The target is a bacterial polyhydroxyalkanoic acid system protein.

Target sequence: MSMHIDFPTRLPVSEAKARLQRLGEYLQAKHGIGVAWQGDEGTIRGRYLVVAIEGTVSVREGMVTFDGKDPGLLWRSKAKEYLTHKMSKYLDPAVPIDMLPSA

Starting nanobody, numbered sequentially along the chain like the target: EVQLLESGGGEVQPGGSLRLSCAASGFDLSDDLMSWYRQAPGKQREWVSEILIFGGTNYAESVKGRFTISRDNAKNTLYLQMSSLRAEDTAVYYCAKSDRLDPGATPDHWGQGTLVTVKP

In silico complex, binder last:
Amino acid sequence: MSMHIDFPTRLPVSEAKARLQRLGEYLQAKHGIGVAWQGDEGTIRGRYLVVAIEGTVSVREGMVTFDGKDPGLLWRSKAKEYLTHKMSKYLDPAVPIDMLPSA
Amino acid sequence: EVQLLESGGGEVQPGGSLRLSCAASGFDLSDDLMSWYRQAPGKQREWVSEILIFGGTNYAESVKGRFTISRDNAKNTLYLQMSSLRAEDTAVYYCAKSDRLDPGATPDHWGQGTLVTVKP
Repeated sequence: MSMHIDFPTRLPVSEAKARLQRLGEYLQAKHGIGVAWQGDEGTIRGRYLVVAIEGTVSVREGMVTFDGKDPGLLWRSKAKEYLTHKMSKYLDPAVPIDMLPSA
Repeated sequence: EVQLLESGGGEVQPGGSLRLSCAASGFDLSDDLMSWYRQAPGKQREWVSEILIFGGTNYAESVKGRFTISRDNAKNTLYLQMSSLRAEDTAVYYCAKSDRLDPGATPDHWGQGTLVTVKP
């Protein structure tokens, strides 16, 4: 079963990608979660406790899409909340990229 | 700099309720293990509850079913909703942040505490 979430954005694709790359650097440094980019798609891999984190993030005009492994009933809503919090912060055009946390 | 500021303590009758708040600054609390501890007069500080980075929660047996830990990531604030309060809950309550993310990890940063007194 997969978890699919769309995040609308008015940012240009290149800027949205740059912000998500910065988020990936932060997640790697803070939590050991890696994102490997190929074009406008990032493959996500990591672990929190015994829970494997796996998925992809795609950037296209007007939209960032996350499609990942469903972490199960106990963790699903919590993972959505965390992801939504980070996406709201990093994709907010009112926040300069230099003020977003990184590695 | 990491800062934790508790509020919401006070006097309450047995069976009453209080909501404690902990305003965090200098870090995003959604990314750390956050916890509540308490210290009654003359006793060692004891763990009360924790919330994990993806929102899972754990509670000491003595408070399970009566206390609820939660957070508001947008406000960077941790909460402890206490209900069915008893005299044994009288203590200074501390908000804490652990740099390690494992459940039960020892806190690295503490707030100043807020006093909860359960009286007739």

All structures and binding effects here are computed predictions, not experimental measurements.

Would S30D/I53W leave the nanobody binding any differently from the starting design?

Prediction: Yes, more strongly, and this variant becomes the running best. In CDR1, serine 30 only rests against target Y82; aspartate keeps that contact and adds a hydrogen bond to H85 and a salt bridge to K86. In CDR2, isoleucine 53 meets target H31 and Y48. The larger tryptophan gives up a backbone hydrogen bond to Y48, but hydrogen-bonds to H31 and also reaches the target's I33, I53 and Y82. Either substitution could be responsible.

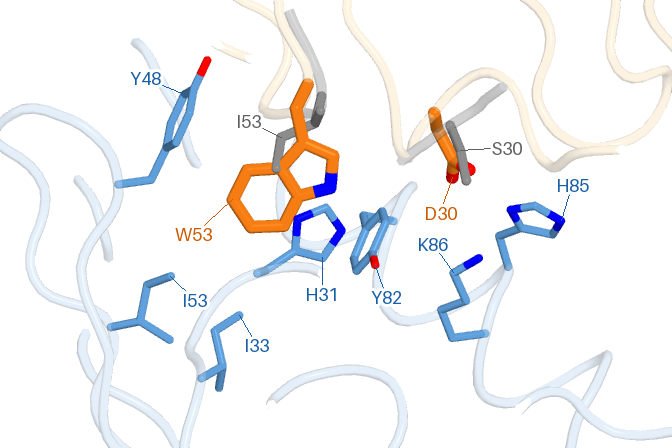
S30D/I53W, with old side chains gray, new ones orange, and target residues including H31, Y82 and K86 blue. Throughout, dashed lines are the polar contacts of just the one model drawn; a bond that most other predictions lack is treated as absent in the text.

Is F54L expected to hurt binding?

Prediction: Yes, binding suffers. The CDR2 phenylalanine lies against target Y48, W75 and A79, and with leucine the binder has no reliably predicted position on the target. The smaller side chain may cover too little of this aromatic patch.

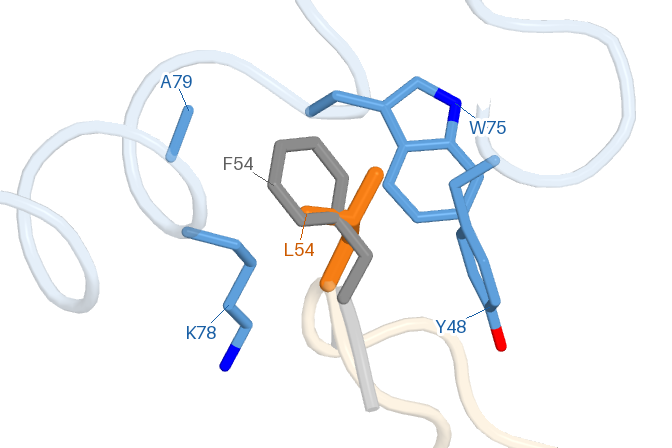
F54L laid onto the earlier design's pose, near target Y48, W75, K78 and A79.

Is L52P tolerated without loss of predicted affinity?

Prediction: No, affinity is lost. Leucine 52 in CDR2 only grazes target Y48 and L49, yet the proline variant cannot be placed with confidence. Such light contacts explain little, though proline's restricted backbone could alter the loop.

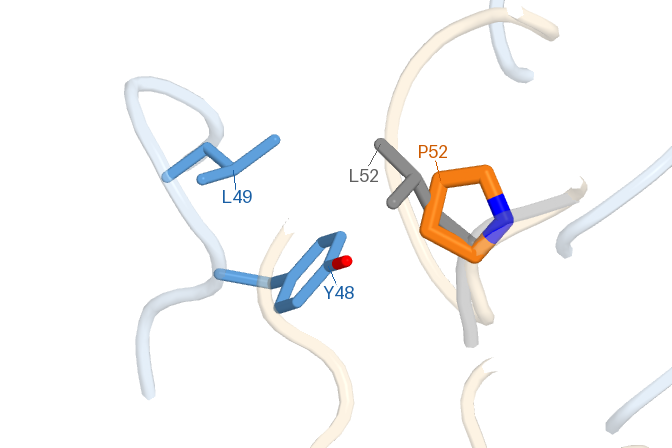
L52P laid onto the earlier design's pose, beside target Y48 and L49.

Does F54Y leave the target bound more firmly than the running best does?

Prediction: No, far less firmly. Tyrosine adds just a hydroxyl to the ring that meets target Y48, W75 and A79, but no dependable complex emerges. That polar group may lack room or a hydrogen-bonding partner.

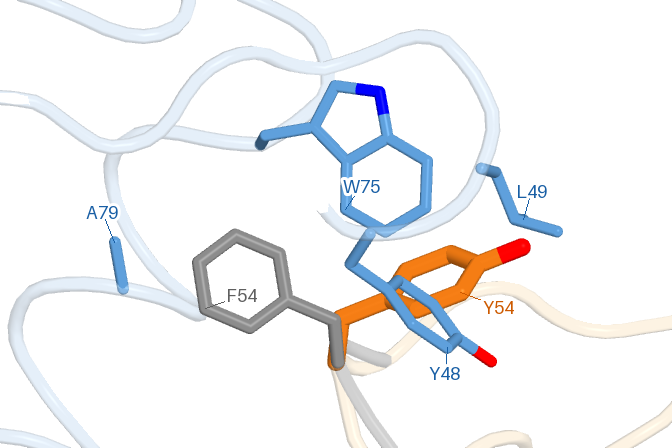
F54Y laid onto the earlier design's pose, with target Y48, L49, W75 and A79.

What does W53I do to computed affinity?

Prediction: It lowers it. Isoleucine keeps only target Y48, giving up tryptophan's hydrogen bond to H31 and its packing against the target's H31, I33, I53 and Y82. Binder D31 also stops packing against target H31, and binder F54 against target A79. Since binder D30 stays, this reversal shows that tryptophan contributes in its own right.

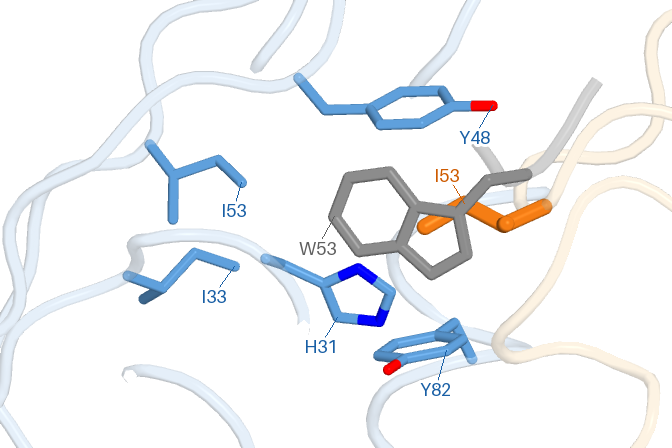
W53I among target H31, I33, Y48, I53 and Y82.

Would W53Y change how strongly the nanobody binds?

Prediction: Yes, it binds far more weakly. Tryptophan's broad contacts around target H31 and Y48 give way to an uncertain placement. Tyrosine is also aromatic and can donate a hydrogen bond, so the size and geometry of the double ring probably matter.

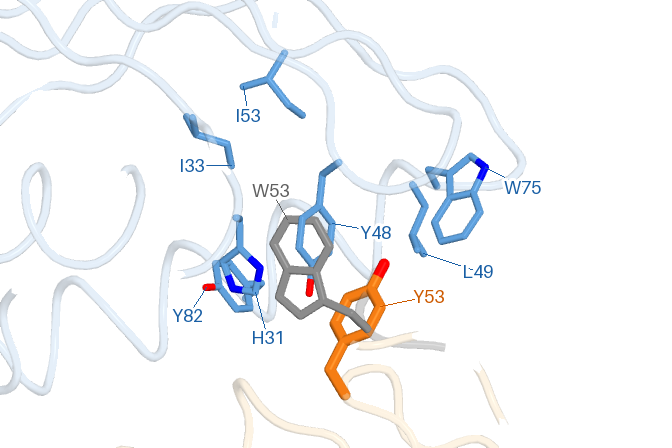
W53Y with target residues including H31, Y48, W75 and Y82.

Is D31L/W53M expected to harm binding?

Prediction: Yes, binding suffers. Aspartate 31 in CDR1 hydrogen-bonds to target Y26, H31 and Y82 and pairs with K86, none of which a leucine side chain can do. Methionine, meanwhile, lacks tryptophan's flat face and its hydrogen bond to target H31. The variant has no convincing bound arrangement, and the two effects cannot be separated.

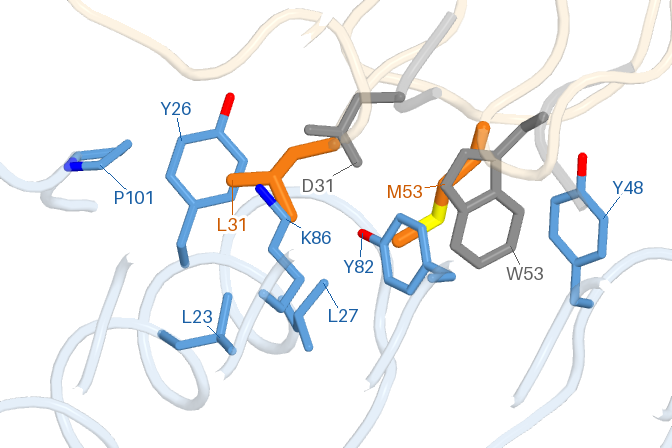
D31L/W53M with target residues including Y26, Y48, Y82 and K86.

Is D32Y/F54L/G56F/L101P tolerated without loss of predicted affinity?

Prediction: Yes, and affinity even improves, so all four substitutions enter the running best. In CDR1, tyrosine 32 trades aspartate's salt bridge with target K30 for a hydrogen bond and packing against the same lysine. In CDR2, leucine 54 keeps target Y48 and W75 and meets Y82 instead of A79. Where glycine 56 merely brushes target W75, phenylalanine lies against L74, W75 and K78.

In CDR3, proline 101 makes only faint contact, as leucine does, while binder W53 loses target I33. The added hydrophobic surface at position 56 might offset F54L, which is unfavorable alone, but no single substitution can take the credit.

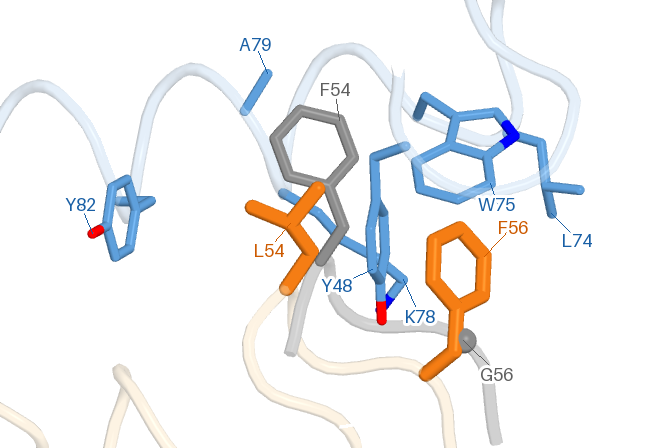
F54L and G56F with target Y48, L74, W75, K78, A79 and Y82.

What does W53I do to computed affinity in this new background?

Prediction: It lowers it sharply. Tryptophan here sits against target H31, Y48 and Y82, and with isoleucine the binder's placement becomes uncertain. The surrounding substitutions apparently cannot stand in for the large ring.

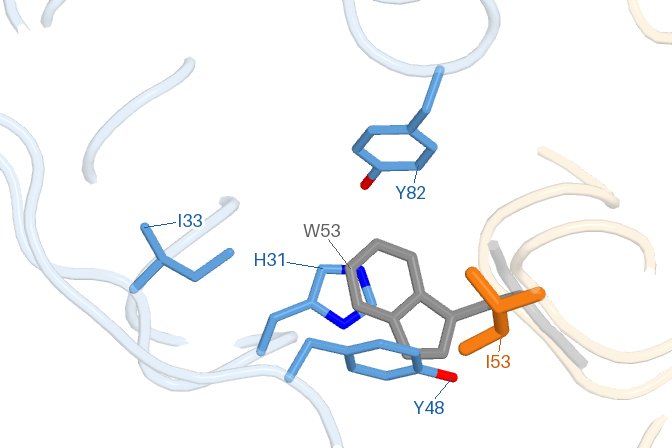
W53I beside target H31, I33, Y48 and Y82.

Would L52P make the present running best bind any differently?

Prediction: Yes, more strongly, and the variant becomes the running best. Leucine and proline both just skim target Y48, but other binder residues gain contacts: W53 with target I33, L54 with target K78, and P101 with target H31. Proline may favor a loop shape that suits its new neighbors. Its opposite effect earlier shows how much a substitution depends on context.

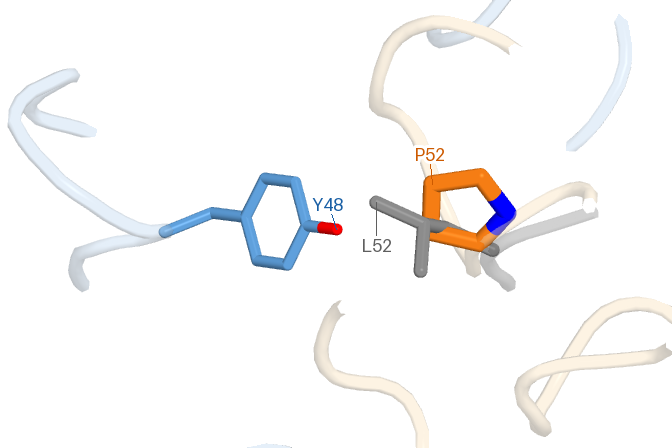
L52P next to target Y48.

Is D102G/P103E expected to hurt binding?

Prediction: No, it is essentially neutral, and the running best stays. In CDR3, position 102 grazes target Y48 with either residue, while glutamate 103 loses proline's light touch on Y48 and L49. Target K78 picks up a backbone hydrogen bond from binder G55 and packing from binder F56, with no net benefit.

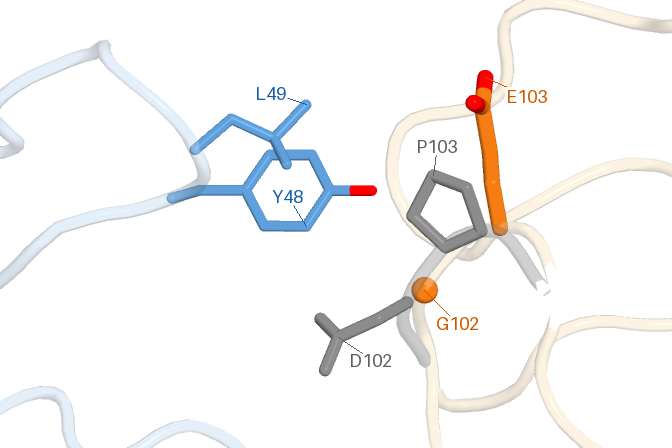
D102G/P103E near target Y48 and L49.

Is N58K tolerated without loss of predicted affinity?

Prediction: Yes, with affinity about unchanged, and it is not carried forward. Neither asparagine nor lysine at this CDR2 position makes lasting contact with the target, so the new charge probably finds no partner.

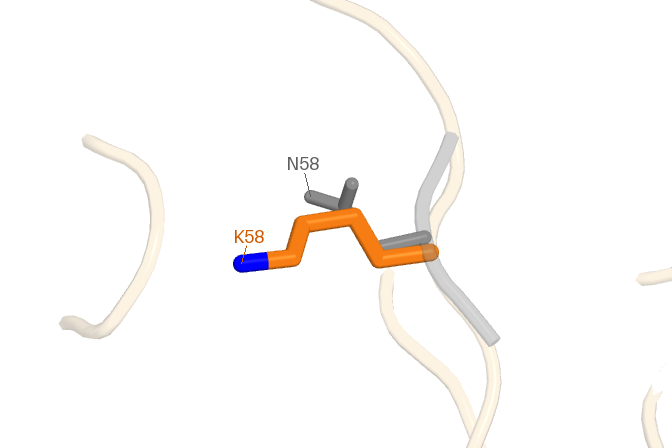
N58K, with no target residue close enough to draw.

Does L54F leave the target held more firmly?

Prediction: No, about as firmly, so leucine stays. Both residues meet target Y48, W75 and K78. Phenylalanine exchanges Y82 for A79 and adds a backbone hydrogen bond to Y48; nearby, binder F56 gains target K78 and binder W53 loses target I33. These trades may cancel, and phenylalanine's earlier advantage is gone in the remodelled loop.

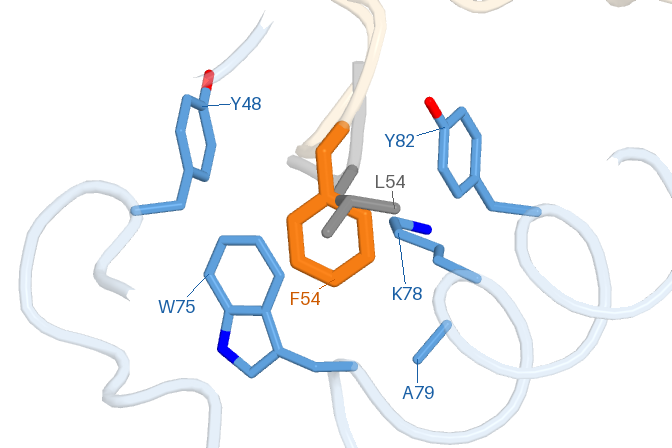
L54F among target Y48, W75, K78, A79 and Y82.

What does P52F do to computed affinity?

Prediction: It lowers it. Despite its bulk, phenylalanine only brushes target Y48, just as proline does. Binder F56 gains target K78, but two contacts that arrive with proline disappear: binder W53 with target I33, and binder L54 with target K78. This suggests that position 52 acts by arranging its neighbors.

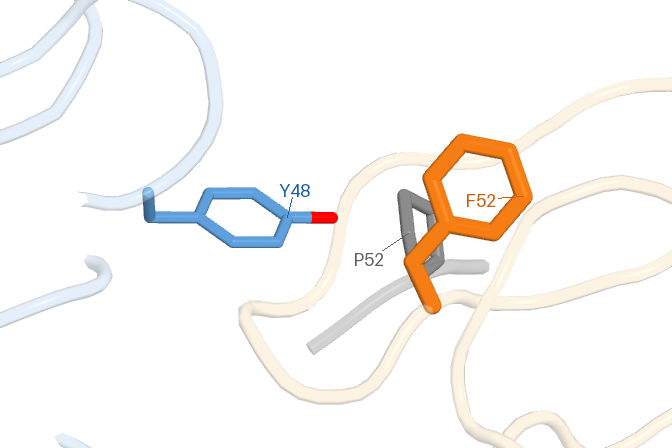
P52F next to target Y48.

Would P101L change how strongly the target is bound?

Prediction: Yes, it is bound more weakly. Leucine keeps proline's packing against target H31 and even adds a backbone hydrogen bond to Y48, so the contacts do not explain the loss. Proline may help by limiting the flexibility of CDR3.

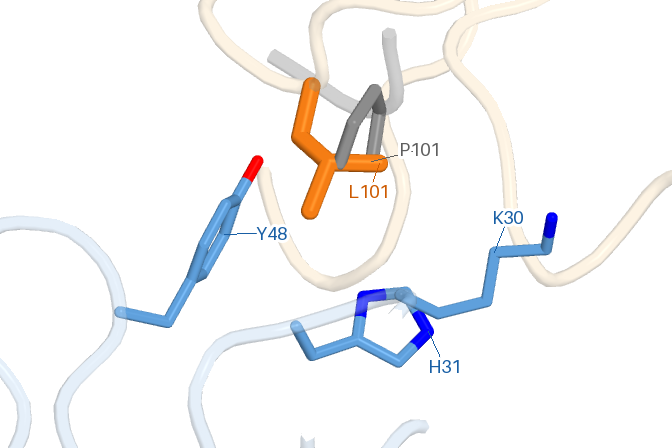
P101L with target K30, H31 and Y48.

Is G104P expected to harm binding?

Prediction: No, it actually helps, and it joins the running best. Neither residue at this CDR3 position steadily touches the target. Elsewhere, binder D102 gains a hydrogen bond to target Y48, framework N73 gains a backbone hydrogen bond to target H85, and binder F56 settles against target K78. Replacing flexible glycine with proline plausibly holds the loop nearer its bound shape.

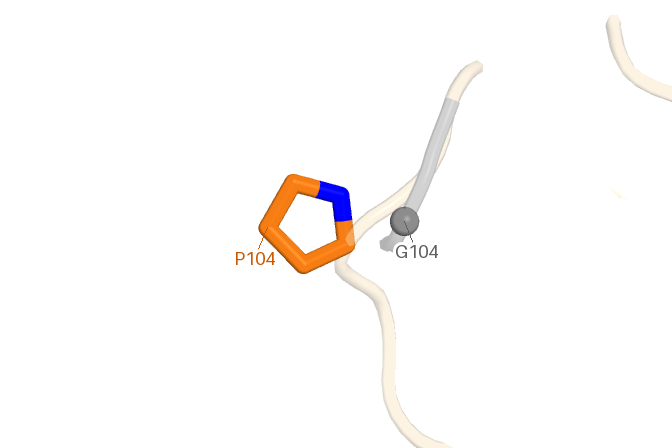
G104P, with no target residue near enough to show.

Is L54Y tolerated without loss of predicted affinity?

Prediction: No, affinity is lost. Leucine here meets target Y48, K78 and Y82, whereas tyrosine meets Y48 and W75. Added packing between binder D31 and target K30 does not make up the difference. Tyrosine now fares poorly in two backgrounds, suggesting that its hydroxyl is a poor match for this spot.

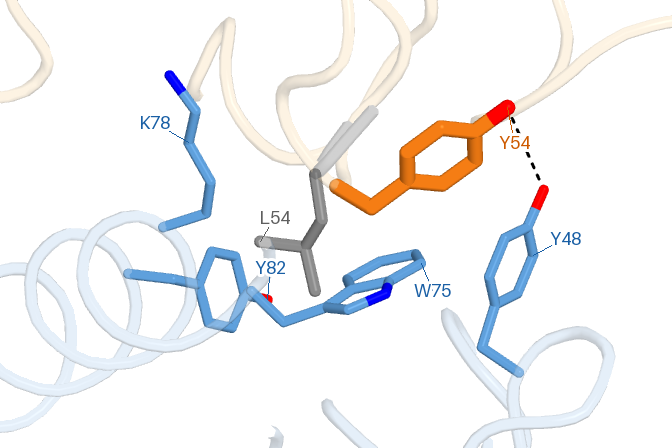
L54Y among target Y48, W75, K78 and Y82.

Does D31Y give a firmer hold on the target than the running best has?

Prediction: No, a far weaker one. Aspartate's hydrogen bonds to target Y26, H31 and Y82 and its salt bridge to K86 give way to a complex that cannot be modelled confidently. Tyrosine lacks the charge and is probably too bulky for this polar niche.

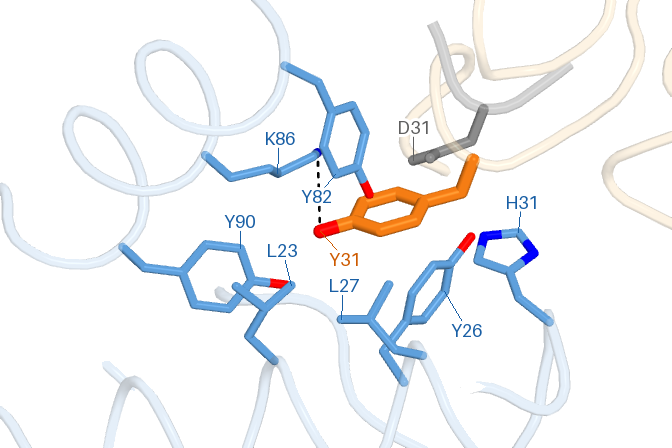
D31Y with target residues including Y26, H31, Y82 and K86.

What does W53I/F56G do to computed affinity?

Prediction: It lowers it greatly. Isoleucine 53 retains target Y48 but loses H31, I33 and Y82, while glycine 56 has no side chain to offer L74, W75 and K78. Binder L54 also loses target Y82. New contacts from binder P101 and D102 to target Y48 and L49, respectively, do not compensate. Because W53I is costly alone, the share due to F56G is unknown.

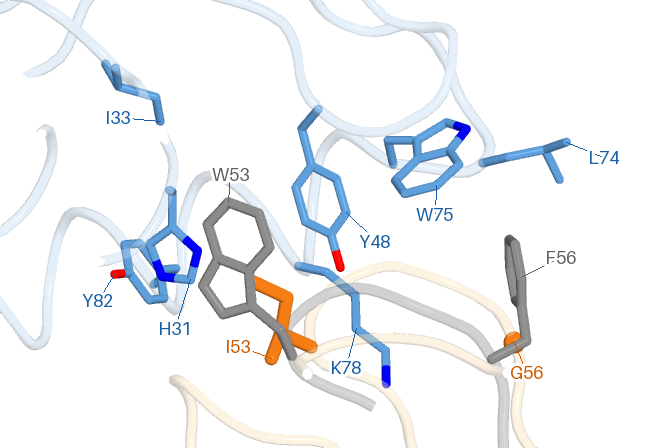
W53I/F56G with target H31, I33, Y48, L74, W75, K78 and Y82.

The overall best design carries S30D/D32Y/L52P/I53W/F54L/G56F/L101P/G104P. It is predicted to bind far better than the starting nanobody, through a confidently modelled interface.

Final sequence: EVQLLESGGGEVQPGGSLRLSCAASGFDLDDYLMSWYRQAPGKQREWVSEIPWLGFTNYAESVKGRFTISRDNAKNTLYLQMSSLRAEDTAVYYCAKSDRPDPPATPDHWGQGTLVTVKP

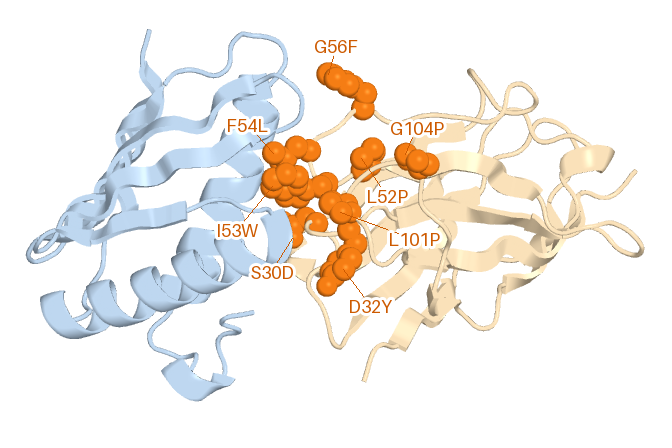
The whole final complex, with the target pale blue, the binder pale orange, and side chains that differ from the start as orange spheres.

Against this target, the predictions favor an acidic CDR1 beside a hydrophobic CDR2. Binder D28, D30 and D31 all pair with target K86, and D28 also reaches target K89. Binder D31 appears especially well suited, being small, charged and able to accept several hydrogen bonds. In CDR2, position 53 favors tryptophan, which spans target H31, I33, Y48 and Y82, and position 54 takes leucine or phenylalanine once the loop is remodelled. Binder F56 covers target L74, W75 and K78, and binder Y32 hydrogen-bonds to target K30, though neither is tested alone.

Around these contacts, the predictions favor proline at binder positions 101 and 104, and at 52 only in the later background, probably for loop shape. They advise against tyrosine at 31 or 54, isoleucine or tyrosine at 53, and phenylalanine at 52, and they show no gain from the charge changes tried at 58, 102 and 103.